# Mutating a minibinder against a Lactonifactor CheW-like protein

The target is a CheW-like domain-containing protein from Lactonifactor.

Target sequence: MDYITVNTGTRIFYIEKKMTEAIVRDPEILTVPEGEENLLGLSVYHGRLVVYHQLGDKKSYSCGIIIKAGGEMLPGIPADTVGEEEADPSCLTMLMEGVWGKKSD

Starting binder: SREERIRRLLEQVFELAKEHPKSMNSILKIAFETFEDSEPNFKKLFKEFLEENGIYDLDEDFLIRIYQ

This is the structural model for those sequences.
Amino acid sequence: MDYITVNTGTRIFYIEKKMTEAIVRDPEILTVPEGEENLLGLSVYHGRLVVYHQLGDKKSYSCGIIIKAGGEMLPGIPADTVGEEEADPSCLTMLMEGVWGKKSD
Amino acid sequence: SREERIRRLLEQVFELAKEHPKSMNSILKIAFETFEDSEPNFKKLFKEFLEENGIYDLDEDFLIRIYQ
């Protein structure tokens, strides 16, 4: 299966390429100040809210990966070091719909 | 309809806010500021959702903007 990879320096996250709605350069993320572990902030993409999830401990990002979902809000993944990789999903563990980590992590 | 889309948006926004109670004020404020001027009847529907969800403990300045 084809994945977009996000390397945070400490972990690699695998985003299903077929579940990717868009990759946005320099997204304007309105960060929530309460320092929640899995919520970075909100943004707008083509009139829809995007909820950016903090997956690792890296706070810097140069792009946002927007994931397909039903409904009016979309999940987003902040990313800096992005790649592509074909991988066997049996080697991965689902963290959220369309987003995977290595079983060794 | 446009109103049905706004209601579905608000359902998801309010669900997110309840999942993150420490961030509730910030989440609701961002959503309100994003759509208040661009979507007809957004302010009215937002107030209905606050009341339906029993949410009262938002910042005073934010509450003033919602209810004025």
């Amino acid at each position: 299966m084809d994945y977009i990879t996000v390397n945070t320096g400490t972990r690699i996250f695998y985003i299903e390429k077929k579940m990717t709605e868009a990759i946005v350069r320099d997204p304007e993320i309105l960060t929530v100040p309460e320092g929640e572990e899995n919520l970075l902030g909100l943004s707008v993409y083509h009139g829809r809210l995007v909820v950016y999830h903090q997956l690792g401990d890296k706070k810097s990002y140069s792009c946002g990966i927007i994931i397909k979902a039903g409904g009016e809000m979309l999940p987003g993944i902040p990313a800096d070091t992005v790649g592509e990789e074909e991988a066997d999903p049996s080697c991965l563990t689902m963290l959220m719909e369309g987003v995977w980590g290595k079983k060794s992590d | 309809s446009r109103e049905e889309r706004i209601r579905r948006l608000l359902e998801q926004v309010f669900e997110l806010a309840k999942e993150h109670p420490k961030s509730m004020n910030s989440i609701l404020k961002i959503a309100f500021e994003t759509f208040e001027d661009s979507e007809p009847n957004f302010k009215k529907l937002f107030k209905e959702f606050l009341e339906e969800n029993g949410i009262y403990d938002l910042d005073e300045d934010f509450l003033i903007r919602i209810y004025q």

Every structure and outcome here is a computational prediction, and none rests on measured binding.

## Contacts along helices 1 and 2

What does L16A/T34N do to the starting binder? Leu16 rests against the target's Val51 and Met73, while Thr34 grazes its Val44. The variant scores far below the start and has no reliable pose, so neither mutation can be singled out.

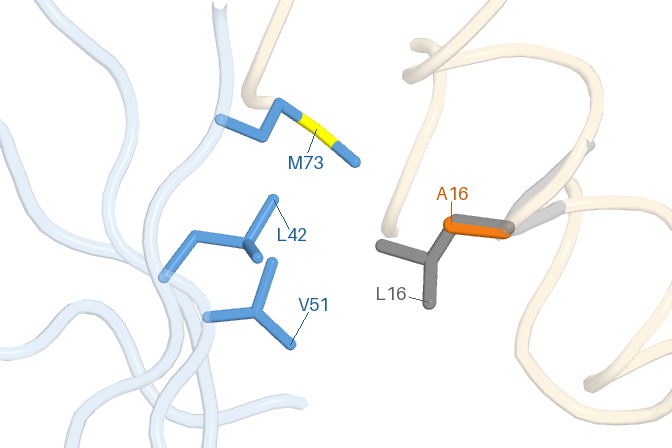
L16A near the target's Leu42, Val51 and Met73, with the old side chain gray, the new one orange and target residues blue. These views use one predicted model apiece and draw its polar contacts as dashes; only those that persist from model to model count as bonds in the text.

How does E19Q/I30V compare? Glu19 has no steady partner, and Ile30 lies against the target's Leu30 and Leu42. This trial lands far below the start. Val30 keeps both contacts and Gln19 brushes the target's Glu36, but the binder's His20 loses its hydrogen bond to Glu36, which may contribute.

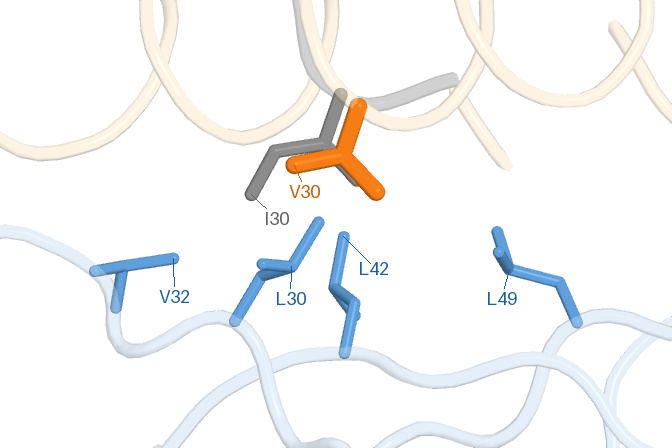
I30V beside the target's Leu30, Val32, Leu42 and Leu49.

What about T34N/D59S? Thr34 only skims the target's Val44, and Asp59, in a loop, makes no lasting contact. The pair scores above the start and becomes the working design. Asn34 now meets the target's Leu30, Ser59 stays off the interface, and the binder's Ser26 leaves the target's Val32. The new contact may help, but its effect is not isolated.

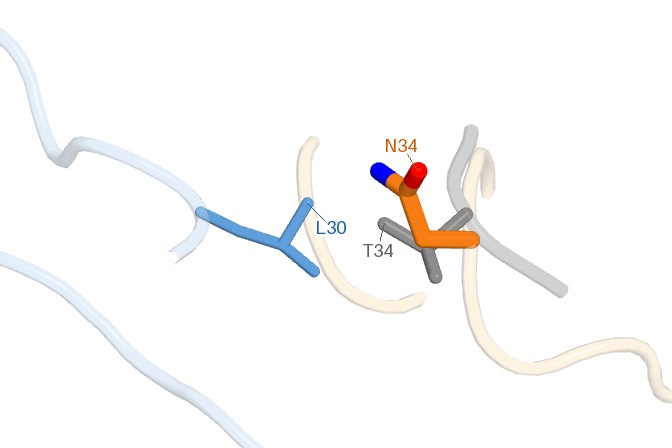
T34N next to the target's Leu30.

What happens with I30Y/F35Y? In the working design, Ile30 touches the target's Leu30 and Val32, and Phe35 its Leu30, Val44 and Leu49. The result is far below the working design, with no dependable pose. Added bulk and two hydroxyls may suit this nonpolar patch poorly.

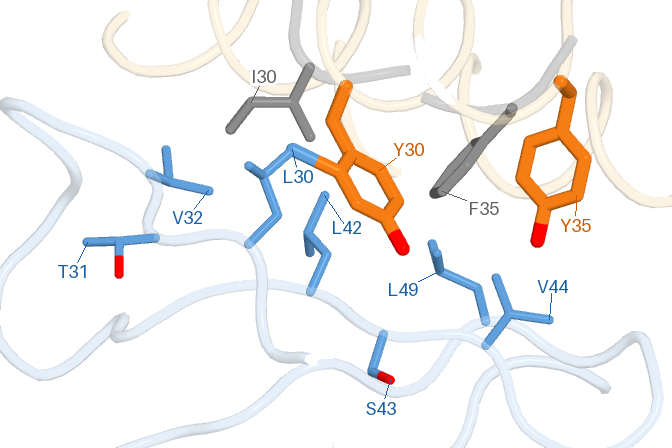
I30Y and F35Y among the target's Leu30, Val32, Val44 and Leu49.

## The turn facing the target's Glu36

How does L9Q/K22R/S23N fare? Leu9 sits on the target's Val44 and Leu49, while Lys22 and Ser23 both hydrogen-bond to its Glu36. It scores far below the working design and cannot be placed confidently. Glutamine may be too polar for Leu9's surroundings, or asparagine too large for Ser23's.

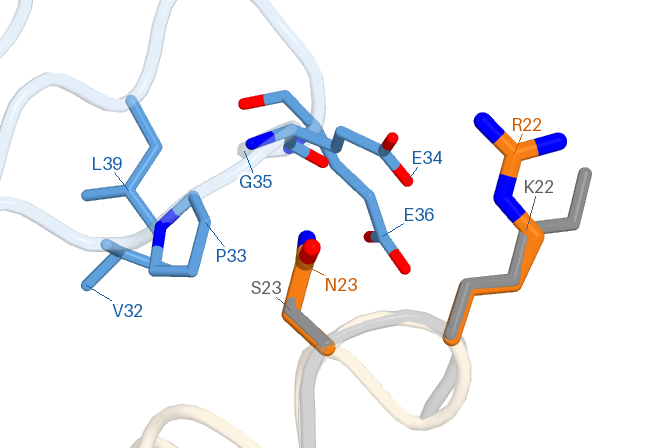
S23N and K22R near the target's Glu34, Gly35 and Glu36.

And P21H/S23L/I30H? Pro21 brushes the target's Glu36, Ser23 bonds to that residue's backbone, and Ile30 covers the target's Leu30 and Val32. The variant falls far below the working design, its pose uncertain. Plausibly, leucine forfeits serine's hydrogen bond while histidine brings polarity to a greasy spot.

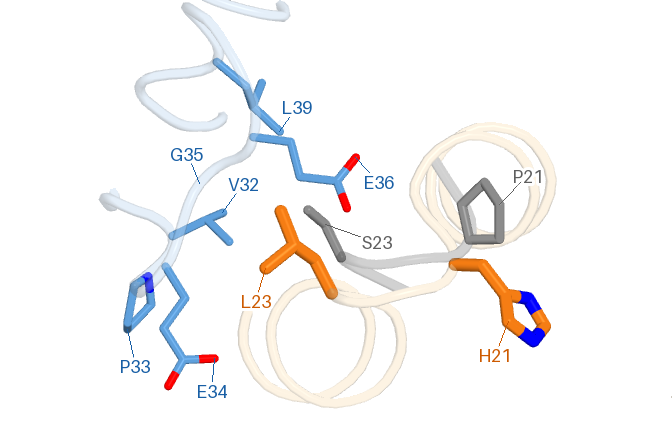
S23L and P21H by the target's Val32, Glu36 and Leu39.

What comes of Q12I/E19I/S23A? Gln12 hydrogen-bonds to the backbone of the target's Leu49, Glu19 grazes its Met73, and Ser23 bonds to its Glu36. The trial scores far below the working design, and no trustworthy pose emerges. None of the new side chains can hydrogen-bond, which probably matters at positions 12 and 23.

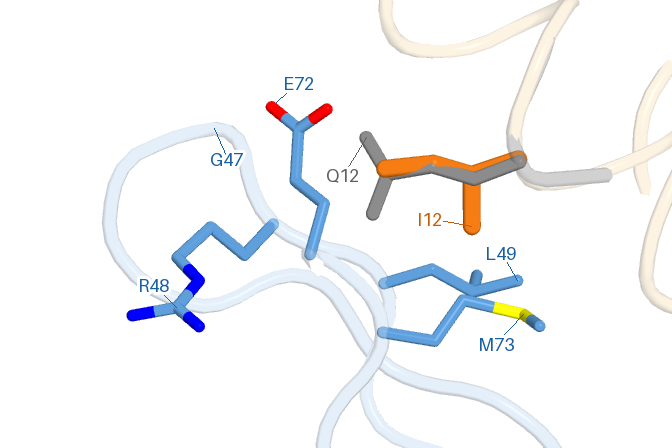
Q12I beside the target's Arg48, Leu49, Glu72 and Met73.

## Helix 1 and its neighbours

Where does Q12Y/L16F/K22M land? Gln12 contacts the target's Leu49, Glu72 and Met73, Leu16 its Leu49 and Val51, and Lys22 its Glu36. It ends up far below the working design, without a settled pose. Two rings a helical turn apart may crowd the target's surface.

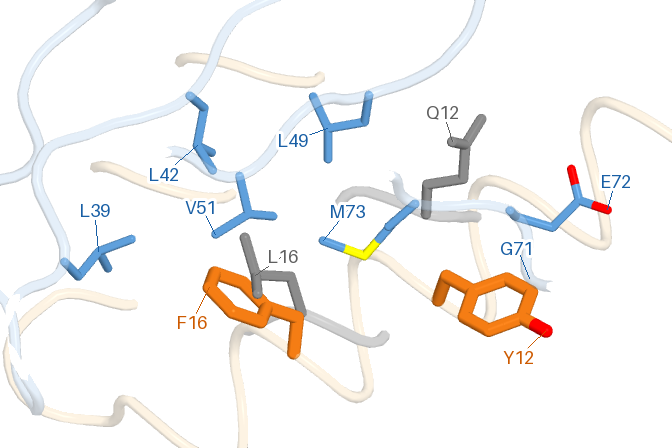
L16F and Q12Y near the target's Leu49, Val51, Glu72 and Met73.

What is the effect of L9S/L16I/H20M? Both leucines lean on the target's Leu49, and His20 hydrogen-bonds to its Glu36. This set scores far below the working design and yields no credible pose. Serine offers little nonpolar surface and methionine cannot replace histidine's bond, so either could be responsible.

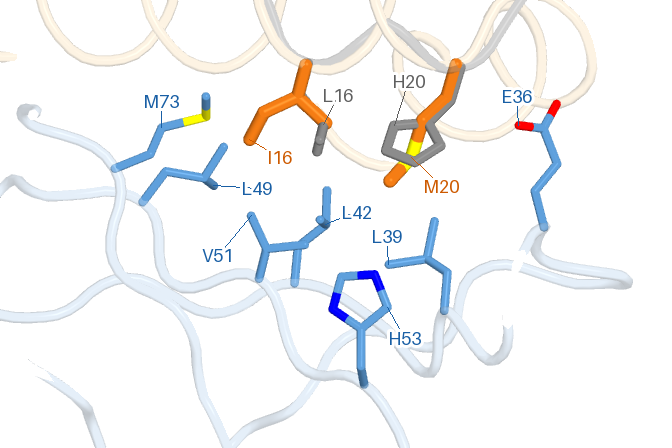
L16I and H20M by the target's Glu36, Leu49 and Val51.

How does R8K/E15D/N34G turn out? Arg8 forms a salt bridge with the target's Glu72, Glu15 lies on its Met73, and Asn34 on its Leu30. The variant scores far below the working design. Lys8 and Asp15 have no steady partners, and Gly34 just skims the target's Val44. Elsewhere, the binder's Ser26 and Ile27 gain contacts while Lys22 loses one. The charges are preserved, so lost reach is a likely cause.

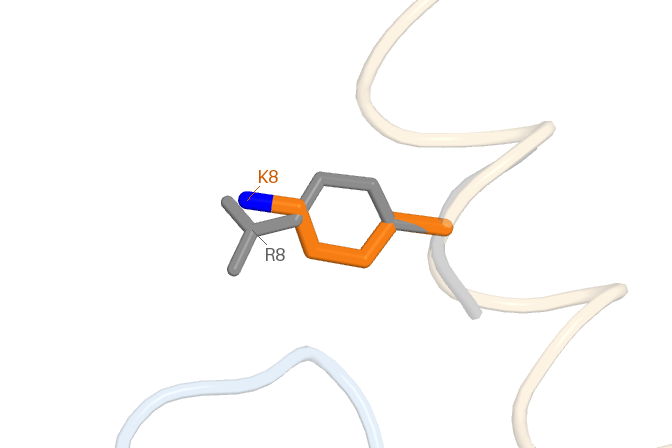
R8K, with no target residue close enough to be drawn.

What follows from Q12L/V13Y/I30Y? Gln12 and Val13 both meet the target's Leu49, and Ile30 its Leu30 and Val32. The outcome is far below the working design, with the pose unresolved. Leucine gives up Gln12's hydrogen bond, and the tyrosines may not fit.

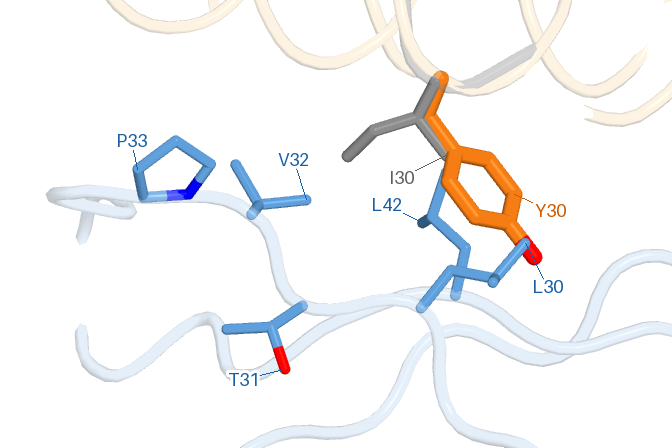
I30Y beside the target's Leu30, Val32 and Leu42.

How about L16E/E19N/N34V? Leu16 covers the target's Leu49 and Val51, Glu19 brushes its Met73, and Asn34 touches its Leu30. The trio scores far below the working design and finds no convincing pose. Burying a charge at position 16 would probably be costly.

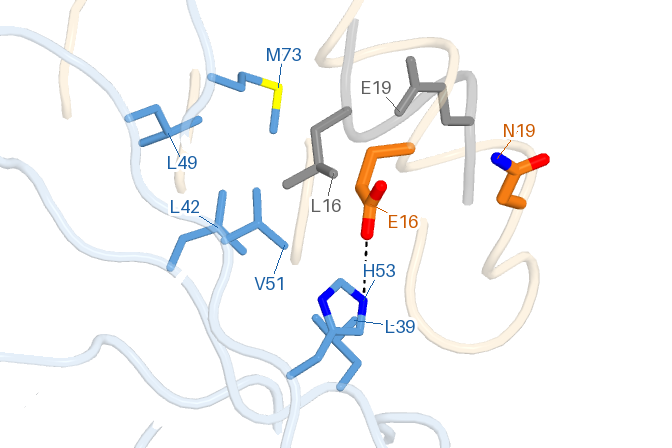
L16E and E19N near the target's Leu49, Val51 and Met73.

## Around the target's Leu49 and Glu36

What does E15Q/I27V/F35Y bring? Glu15 rests on the target's Met73, Ile27 on its Leu39, and Phe35 on its Leu30, Val44 and Leu49. It scores far below the working design. Tyr35 hydrogen-bonds to the backbone of the target's Gly47 and Leu49, and the binder's Ser26 regains the target's Val32. However, Gln15 loses its contact and Val27 touches only lightly. The new bonds apparently do not repay the lost packing.

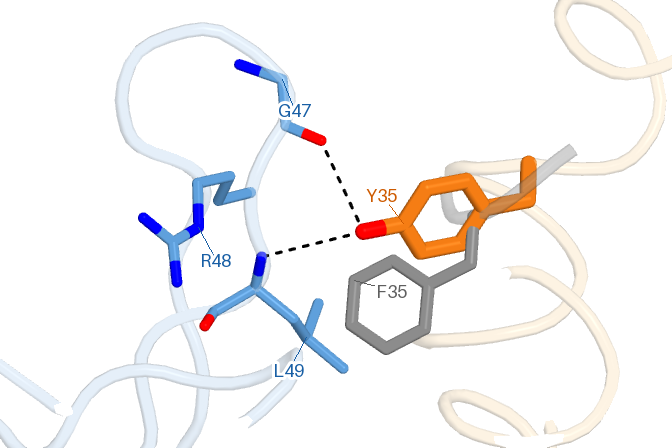
F35Y facing the target's Gly47, Arg48 and Leu49.

Where does R8N/K22E/S23V stand? Arg8 pairs with the target's Glu72, while Lys22 and Ser23 bond to its Glu36. Far below the working design is where it scores, and its pose is unreliable. Removing two positive charges and adding a negative one likely works against these acidic loops.

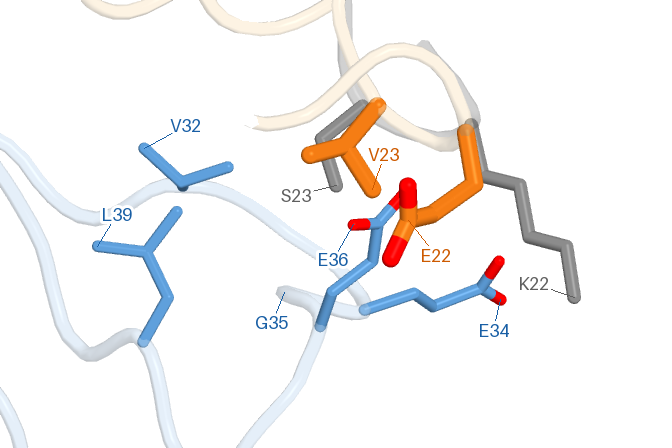
S23V and K22E near the target's Glu34, Glu36 and Leu39.

What results from L9W/I30V? Leu9 contacts the target's Val44 and Leu49, and Ile30 its Leu30 and Val32. The pair comes in far below the working design, lacking a firm pose. Tryptophan may be too large for the site.

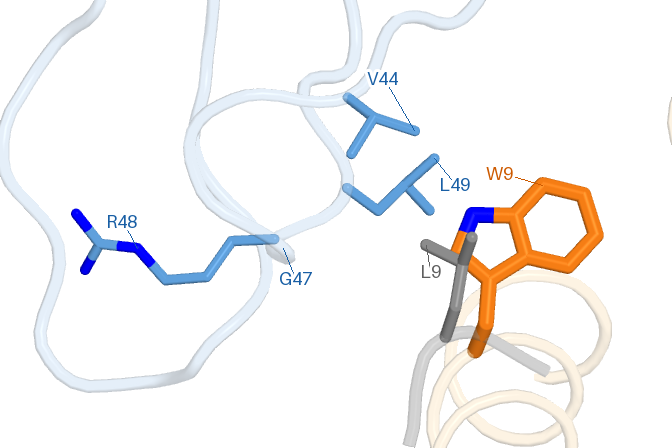
L9W by the target's Val44, Arg48 and Leu49.

And L9I/P21E? Leu9 lies on the target's Val44 and Leu49, and Pro21 grazes its Glu36. This too scores far below the working design, with no clear placement. Isoleucine's different branching may fit poorly, or the new glutamate may repel the target's Glu36.

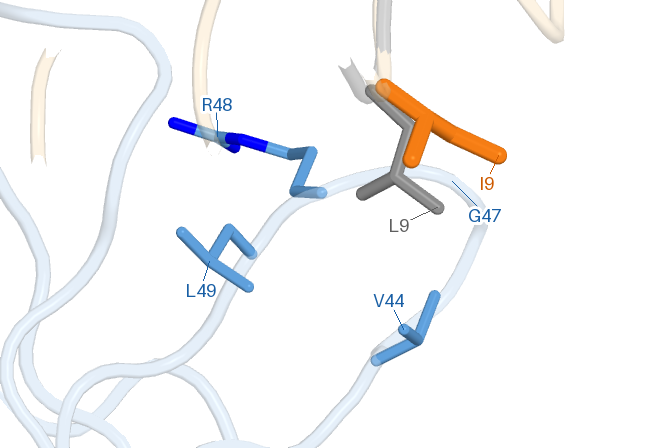
L9I by the target's Val44, Gly47 and Leu49.

## Helix 2 and the target's Leu30 to Leu39 stretch

How does L16A/I30V/I64K do? Leu16 touches the target's Leu49 and Val51, Ile30 its Leu30 and Val32, and Ile64 has no steady partner. The variant scores above the working design and takes its place. Ala16 meets the target's Met73, Val30 keeps both contacts, and Lys64 remains off the interface. The binder's Gln12 gains the target's Arg48, while Ser23 loses one hydrogen bond to its Glu36. L16A and I30V each appeared in variants that scored far lower, so context evidently matters, and the contacts do not explain the gain.

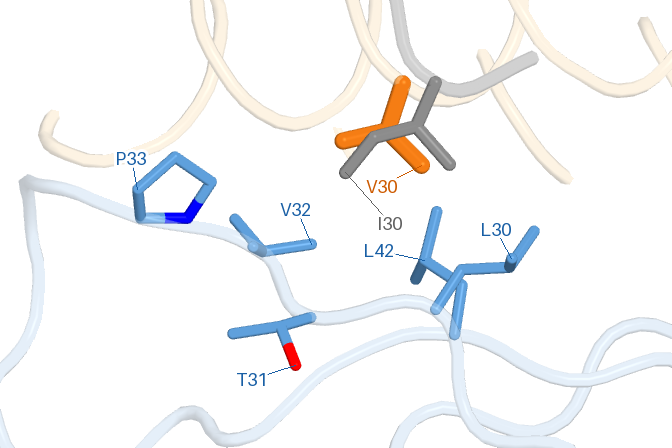
I30V beside the target's Leu30, Val32 and Pro33.

What happens with I27E/V30R? Ile27 lies against the target's Val32 and Leu39, and Val30 against its Leu30 and Val32. The trial scores far below the new working design and gives no dependable pose. Both charges would face nonpolar side chains, a likely mismatch.

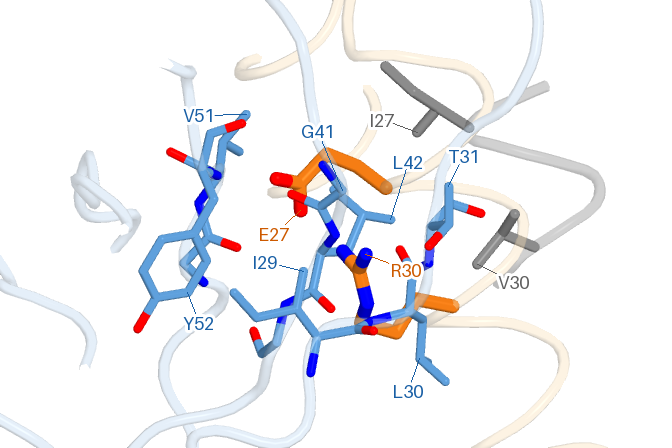
V30R and I27E near the target's Leu30, Leu42 and Val51.

What about S23K/S26E/F35I? Ser23 and Ser26 hydrogen-bond to the backbone of the target's Glu36 and Pro33 respectively, and Phe35 spans its Leu30, Val44 and Leu49. The variant drops far below the working design, its pose in doubt. Long side chains may not fit where the serines do, and isoleucine may cover less than the ring.

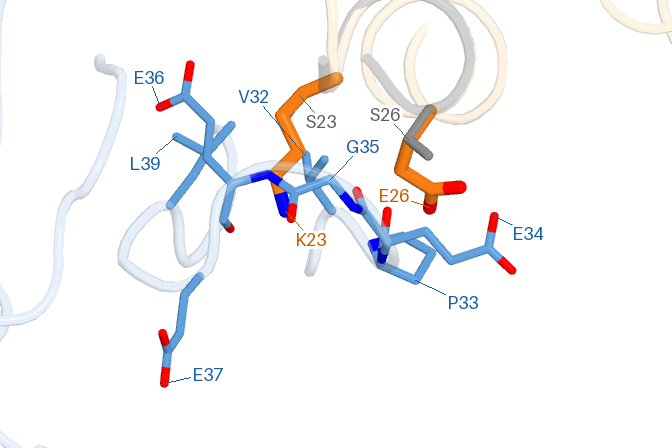
S23K and S26E by the target's Pro33, Glu34 and Glu36.

## The interface as a whole

The best design carries L16A/I30V/T34N/D59S/I64K and scores far above the start, with a confidently predicted interface.

Final binder: SREERIRRLLEQVFEAAKEHPKSMNSILKVAFENFEDSEPNFKKLFKEFLEENGIYDLSEDFLKRIYQ

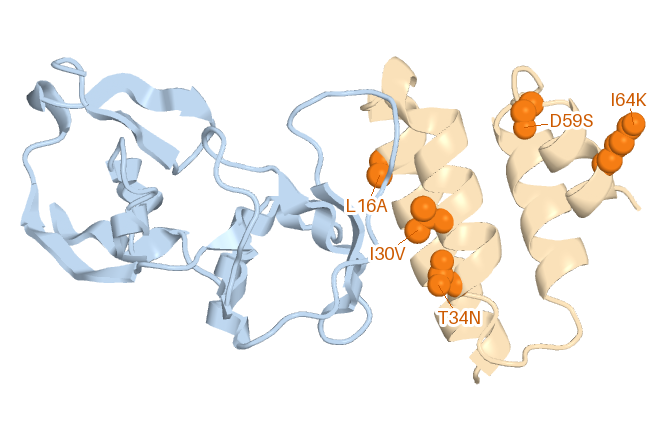
The final complex, with the target pale blue, the binder pale orange and side chains that differ from the start as orange spheres.

The predictions favor nonpolar side chains of the right size over the target's nonpolar surface. The binder's Leu9, Val13 and Phe35 gather around the target's Leu49, while Ile27 and Val30 cover its Leu30, Val32 and Leu39. The binder's Glu15 and Ala16 rest on the target's Met73, and Asn34 on its Leu30.

They also favor polar groups that meet the target's backbone: the binder's Gln12 bonds to Gly47 and Leu49, Ser23 to Glu36, and Ser26 to Pro33. The binder's His20 adds another hydrogen bond to the target's Glu36.

The modelled outcomes argue against new rings at binder positions 9, 12, 13, 16 and 30, charges at 16, 27 and 30, and replacing Gln12, Ser23 or Phe35. Every trial combines mutations, so these preferences remain inferences about each position.